Mutations in a minibinder against a winged helix-turn-helix transcriptional regulator

Target sequence: MNTDVFAAVANPTRREILEAVRDEPRSVTELTALFDLSRPAVSEHLRILRLAGLVREEPQGQRRIYHLEPAPLAELGEWLHPFERYWRDRLGDLARTLDDITEPDTEAQPDTATEHETRPRNGDQR

Starting binder sequence: MSRLERKRLELRREVERLQRELDAHIAAYIAAAEIDPVLATLRSIEFFEKMARRGERLEGKVRDFVAEVEAAAAQ

The site on the regulator was largely helical, and the 75-residue binder engaged it with two helices. Helix 1 lay along target E84, W87, L91, L94 and L98. Helix 2 began against target L18, L73 and L76 and ran past target F83 and W87 to the loop at target I101. Salt bridges linked the binder to target R15, E19, R22, R88, R90 and D99.

All structures and binding outcomes were computer predictions, not measurements. Each variant was made from and compared with the parent sequence, the best design up to that point. Residues belong to the binder unless identified as the target's.

(1) V69L and A74L altered the end of helix 2, where V69 rested on target I101 and P104 and A74 had no stable contact. The pair was predicted to be neutral for binding and was not kept. L69 touched only target I101 and L74 remained free, so the added bulk apparently found no new surface.

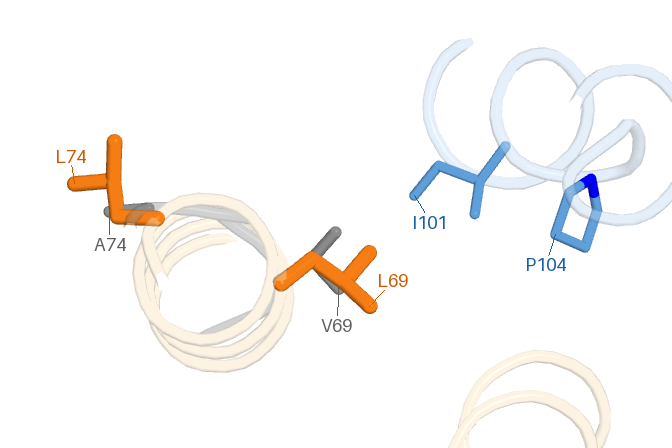
V69L and A74L near target I101 and P104, with old side chains in gray, new ones in orange and target residues in blue. Throughout, dashed lines are the polar contacts of just the one model drawn; only those that persist from model to model count as bonds in the text.

(2) R43P replaced the salt-bridge partner of target E19, and A72G changed a residue that grazed target T106. The variant was no different from the parent sequence in predicted binding and was set aside. Neither new residue engaged the target, and D36 also lost its bridge to target R22, suggesting that both bridges were dispensable.

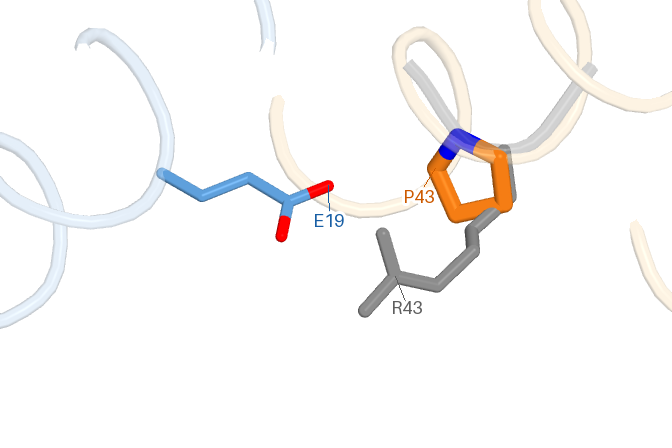
R43P with target E19.

(3) E59F and V62Q were assessed in helix 2, where E59 paired with target R90 and touched target L94, and V62 contacted target L94 and L98. The binder was predicted to perform like the parent sequence, which was retained. F59 lay against target W87, R90 and L94, and Q62 against target L94 and T97. Aromatic packing may have offset the lost charge pair.

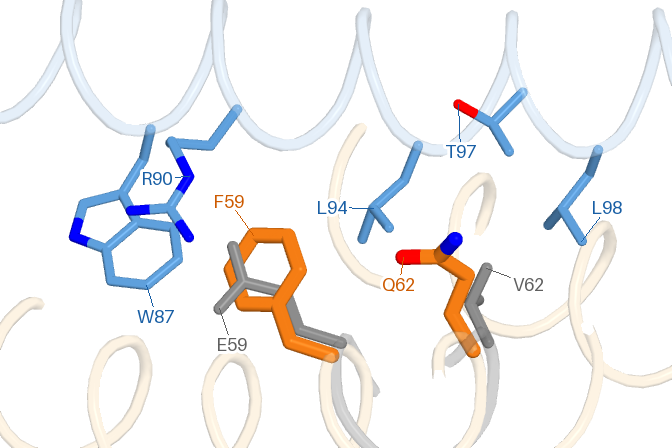
E59F and V62Q with target W87, R90, L94, T97 and L98.

(4) L39T, E59M, V69F and A73L were combined. L39 had contacted target E19 and R22, E59 target R90 and L94, and V69 target I101 and P104, while A73 had no partner. The set made no difference to modelled binding and was dropped. T39 hydrogen-bonded to target R22, F69 touched target I101, and L73 stayed free. M59 met target W87, R90 and L94, again suggesting that packing could replace this salt bridge.

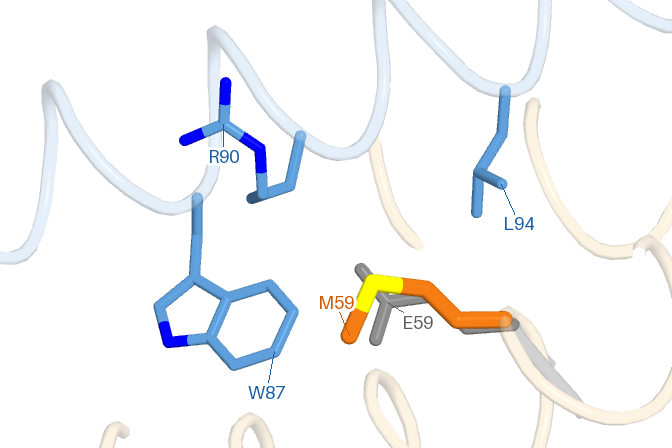
E59M with target W87, R90 and L94.

(5) F48Y added a hydroxyl to a helix 2 ring that lay against target F83 and E84. It was predicted to be favorable for binding and was carried forward. Y48 contacted target F83 and W87, Y29 reached target H81, and E56 drew away from target W87. Tyrosine keeps an aromatic face but has a polar tip, which may have seated the ring better in this mixed aromatic and acidic patch.

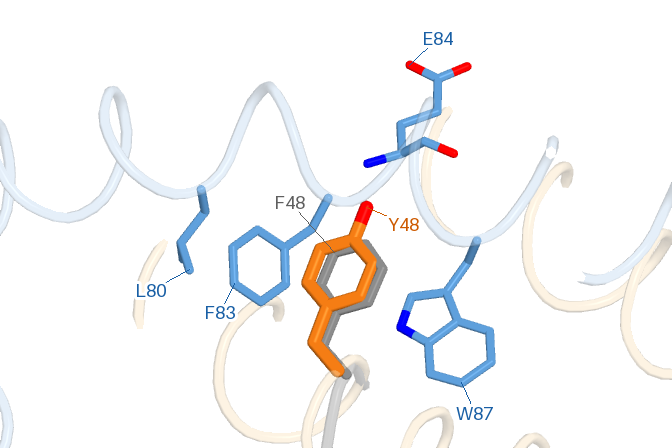
F48Y with target L80, F83, E84 and W87.

(6) M51L changed a residue packed against target W87 and L91, and E56F one that only brushed target W87 and R90. The variant matched the parent sequence in predicted binding and was not adopted. Both new side chains contacted target W87, but L51 did not reach target L91, so gain and loss may have balanced.

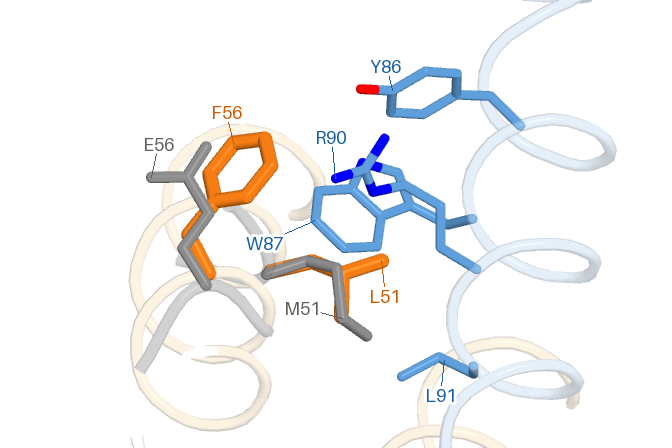
M51L and E56F with target Y86, W87, R90 and L91.

(7) S2L and D23A were assessed together. S2, in the N-terminal loop, had no stable contact, whereas D23 in helix 1 formed a salt bridge with target R88. Predicted performance equalled that of the parent sequence, which stayed in place. Neither replacement engaged the target. The bridge probably contributed little, as is common when water competes for both charges.

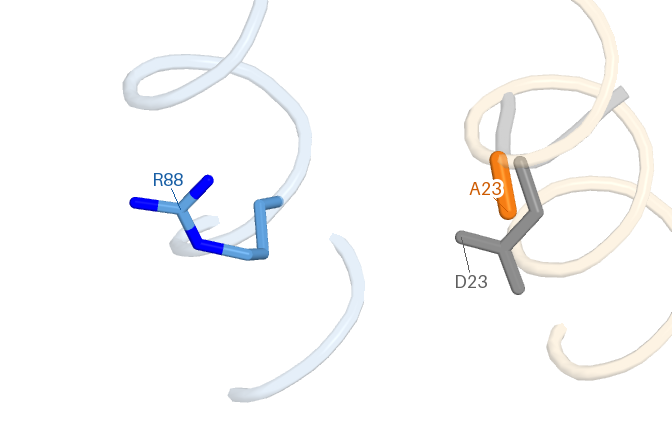
D23A with target R88.

(8) A52G removed a helix 2 methyl group that lightly touched target W87. It left computed binding about the same and was not kept. G52 stayed in marginal contact with that tryptophan, suggesting that the methyl supplied little packing in this parent sequence.

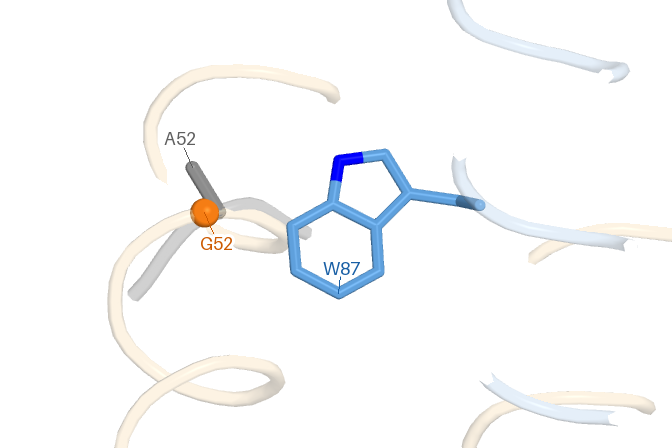
A52G with target W87.

(9) L18V, I45L, E59H and V66I spanned both helices. L18 had contacted target L91, I45 target V9, R15 and L76, and E59 target R90 and L94, while V66 grazed target T97 and I101. The set was predicted to be neutral and was discarded. V18 kept its contact, L45 added target L80, and I66 settled on target T97. These gains may have been offset because H59 lacked the salt bridge, R8 left target I101 and M51 left target L91.

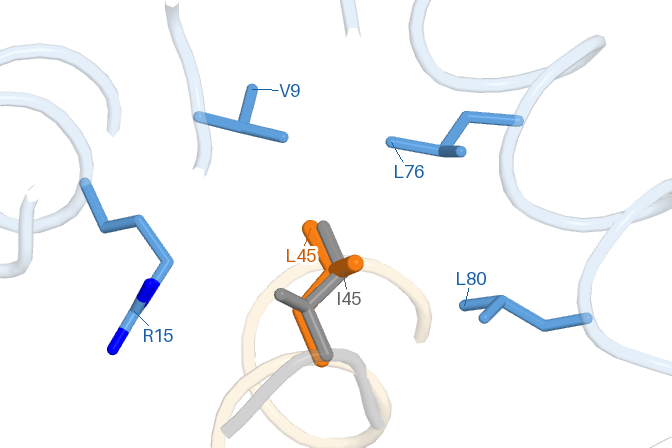
I45L with target V9, R15, L76 and L80.

(10) R8Q was paired with E56D. R8 in helix 1 hydrogen-bonded to the backbone of target L98 and lay against target L98 and I101, while E56 skimmed target W87 and R90. The variant was expected to bind like the parent sequence and did not replace it. Q8 preserved the hydrogen bond and touched target T102, D56 formed a salt bridge with target R90, and V15 lost target L94. A neutral amide appeared adequate as the donor at position 8.

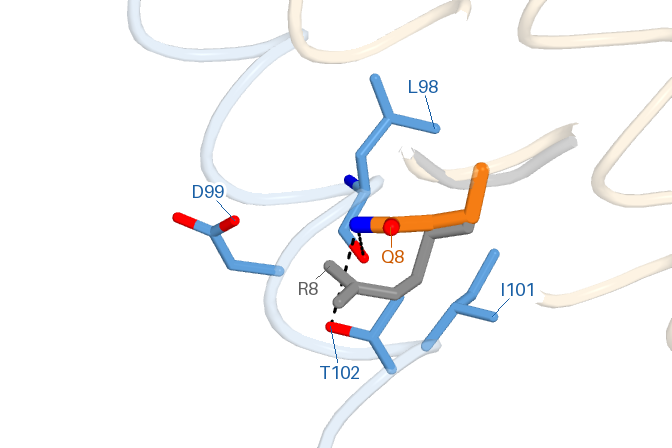
R8Q with target L98, D99, I101 and T102.

(11) E46N was assessed alone, at a helix 2 residue in slight contact with target R15. The binder was predicted to perform like the parent sequence, which was retained. N46 hydrogen-bonded to target R15, but T41 lost its packing against target L73, possibly cancelling any benefit.

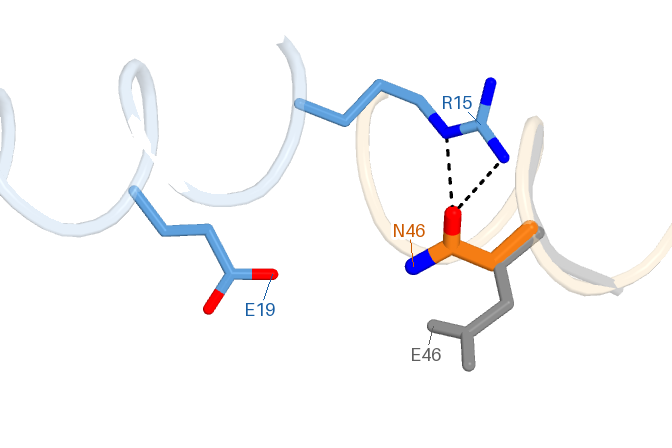
E46N with target R15 and E19.

(12) I26K, A33V, V38A and F65H were introduced together. I26 had touched target E84, V38 target R22, L68 and P70, and F65 target L98 and I101, while A33 had no partner. The set made predicted binding stronger and was carried forward. K26 lay against target E84, V33 stayed free, A38 contacted target P70 and L73, and H65 only grazed target L98 and I101. Y48 regained target E84. A positive charge near that glutamate, or a closer fit at the smaller A38, may have helped, but no mutation was isolated.

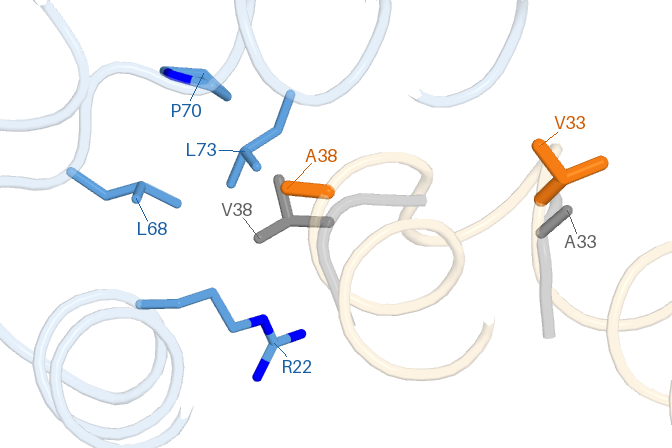
V38A and A33V with target R22, L68, P70 and L73.

(13) R8M and E46F replaced two charged residues with nonpolar ones. R8 hydrogen-bonded to the backbone of target L98 and touched target I101, and E46 now formed a salt bridge with target R15. The pair was predicted to be strongly unfavorable and was rejected. M8 merely rested on target L98, and F46 on target R15 and E16. Packing was also lost between R12 and target D99, V15 and target L91, and L42 and target R15. Neither new side chain could supply the former polar interaction, a likely cause, although their shares were not separable.

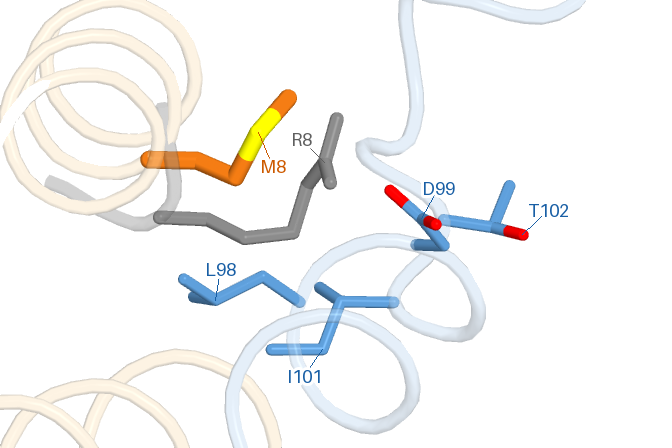
R8M with target L98, D99, I101 and T102.

(14) E56F alone changed the glutamate at the fringe of target W87 and R90. The variant was no different from the parent sequence in modelled binding and was not kept. F56 packed against target W87, as in variant 6, suggesting that extra contact from this position added little.

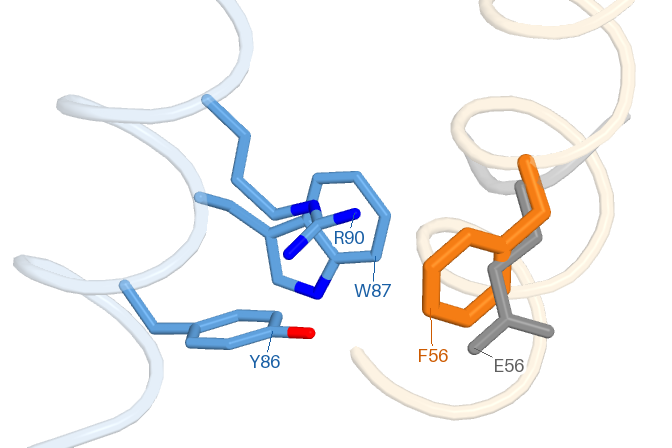
E56F with target Y86, W87 and R90.

(15) E46N and M51L were assessed together, with E46 previously bridged to target R15 and M51 lying against target W87 and L91. The binder was predicted to outperform the parent sequence and replaced it. N46 hydrogen-bonded to target R15, L51 contacted only target W87, and A52 now packed against that ring too. Helix 2 may have seated more closely. M51L and E46N had brought no gain in variants 6 and 11, respectively, so the benefit probably depended on their pairing or on the mutations from variant 12.

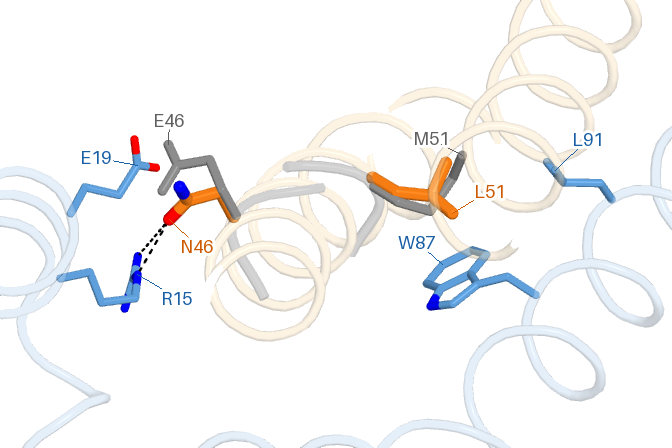
M51L and E46N with target R15, E19, W87 and L91.

(16) L22I, L39V, E49Q and L51F changed four interface residues. L22 had contacted target E84, W87 and R88, L39 target E19 and R22, and L51 target W87, while E49 formed a salt bridge with target R15. The set made predicted binding much weaker and was rejected. I22 lost target E84, V39 lost target E19, and Q49 exchanged the bridge for hydrogen bonds to target R15 and the backbone of target A10. Although F51 added target L91 and Y48 gained packing on target W87, Y29, P37 and L42 lost target H81, A74 and E19, respectively. The missing charge, the β-branched side chains or the bulkier ring could each have disturbed the fit.

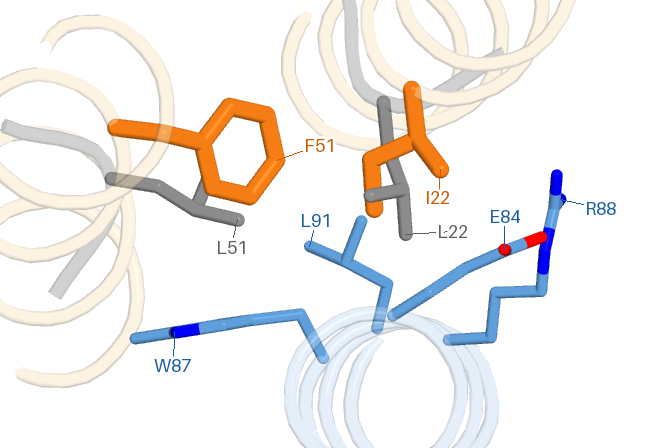
L22I and L51F with target E84, W87, R88 and L91.

(17) R8Q alone replaced the arginine that lay against target L98 and I101 and bonded to the backbone of the former. It was predicted to be neutral and was not adopted. Q8 retained the hydrogen bond and the contact with target I101. Together with variants 10 and 13, this suggested that hydrogen bonding mattered more here than charge.

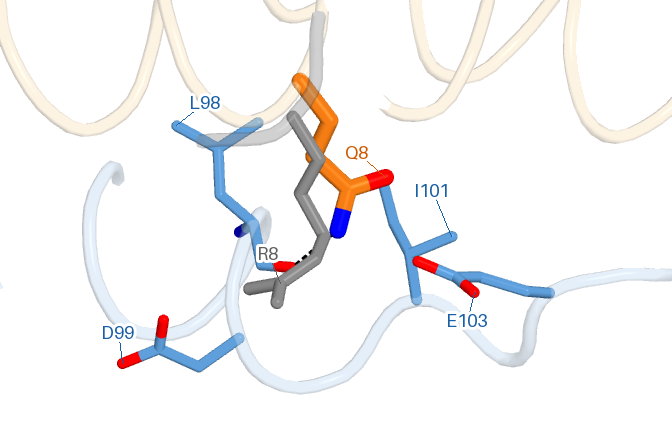
R8Q with target L98, D99, I101 and E103.

(18) L58F enlarged a helix 2 residue resting on target L94. The variant matched the parent sequence in predicted binding and was not kept. F58 found no additional partner. Elsewhere, Y48 gained target W87 and V66 gained target I101, while R12, V15 and Y29 lost target A95, L94 and H81, respectively. The ring seemed only to redistribute the packing.

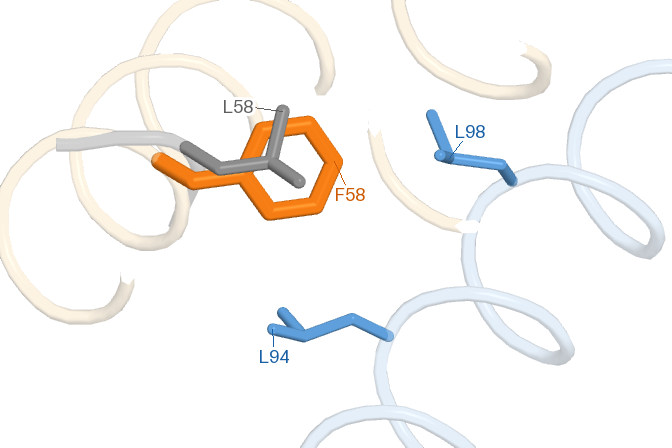
L58F with target L94 and L98.

The best design was variant 15, which carried I26K, A33V, V38A, E46N, F48Y, M51L and F65H. Its predicted binding was far better than that of the starting design, and its interface was modelled with confidence.

Final binder sequence: MSRLERKRLELRREVERLQRELDAHKAAYIAAVEIDPALATLRSINFYEKLARRGERLEGKVRDHVAEVEAAAAQ

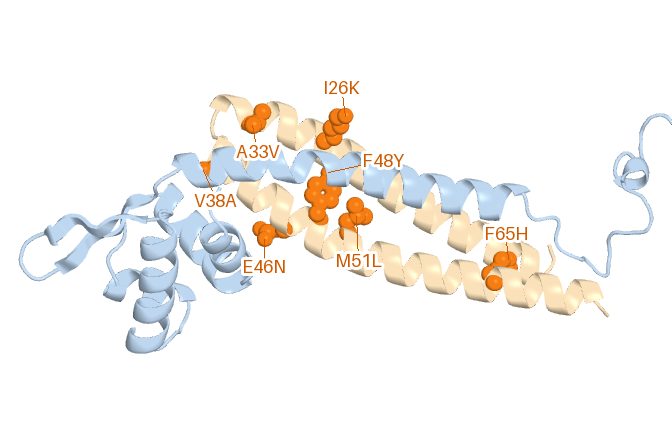
The final complex, with the target in pale blue, the binder in pale orange and side chains that differ from the start as orange spheres.

Overall, the predictions favored nonpolar coverage of two target surfaces. L11, V15, L18, L58 and V62 followed the stripe formed by target L91, L94 and L98, while A38, L42 and I45 covered the patch around target V9, L18, P70 and L73, where T41 also bonded to the backbone. Between them, the favored arrangement was tyrosine at 48 against target F83 and E84, with leucines at 22 and 51 against target W87. Several of these residues were never varied, so their roles rested on modelled contacts alone.

Among polar groups, the predictions favored a hydrogen-bond donor at 8, either arginine or glutamine, for the backbone of target L98, and asparagine at 46 with glutamate at 49 for target R15. The salt bridges from positions 23, 36, 43 and 59 appeared replaceable, and extra bulk at 56, 58 or 69 offered no evident gain. The changes to avoid, each seen only as a combination, were nonpolar residues at both 8 and 46, and loss of the charge at 49 together with β-branching at 22 and 39 and an aromatic ring at 51.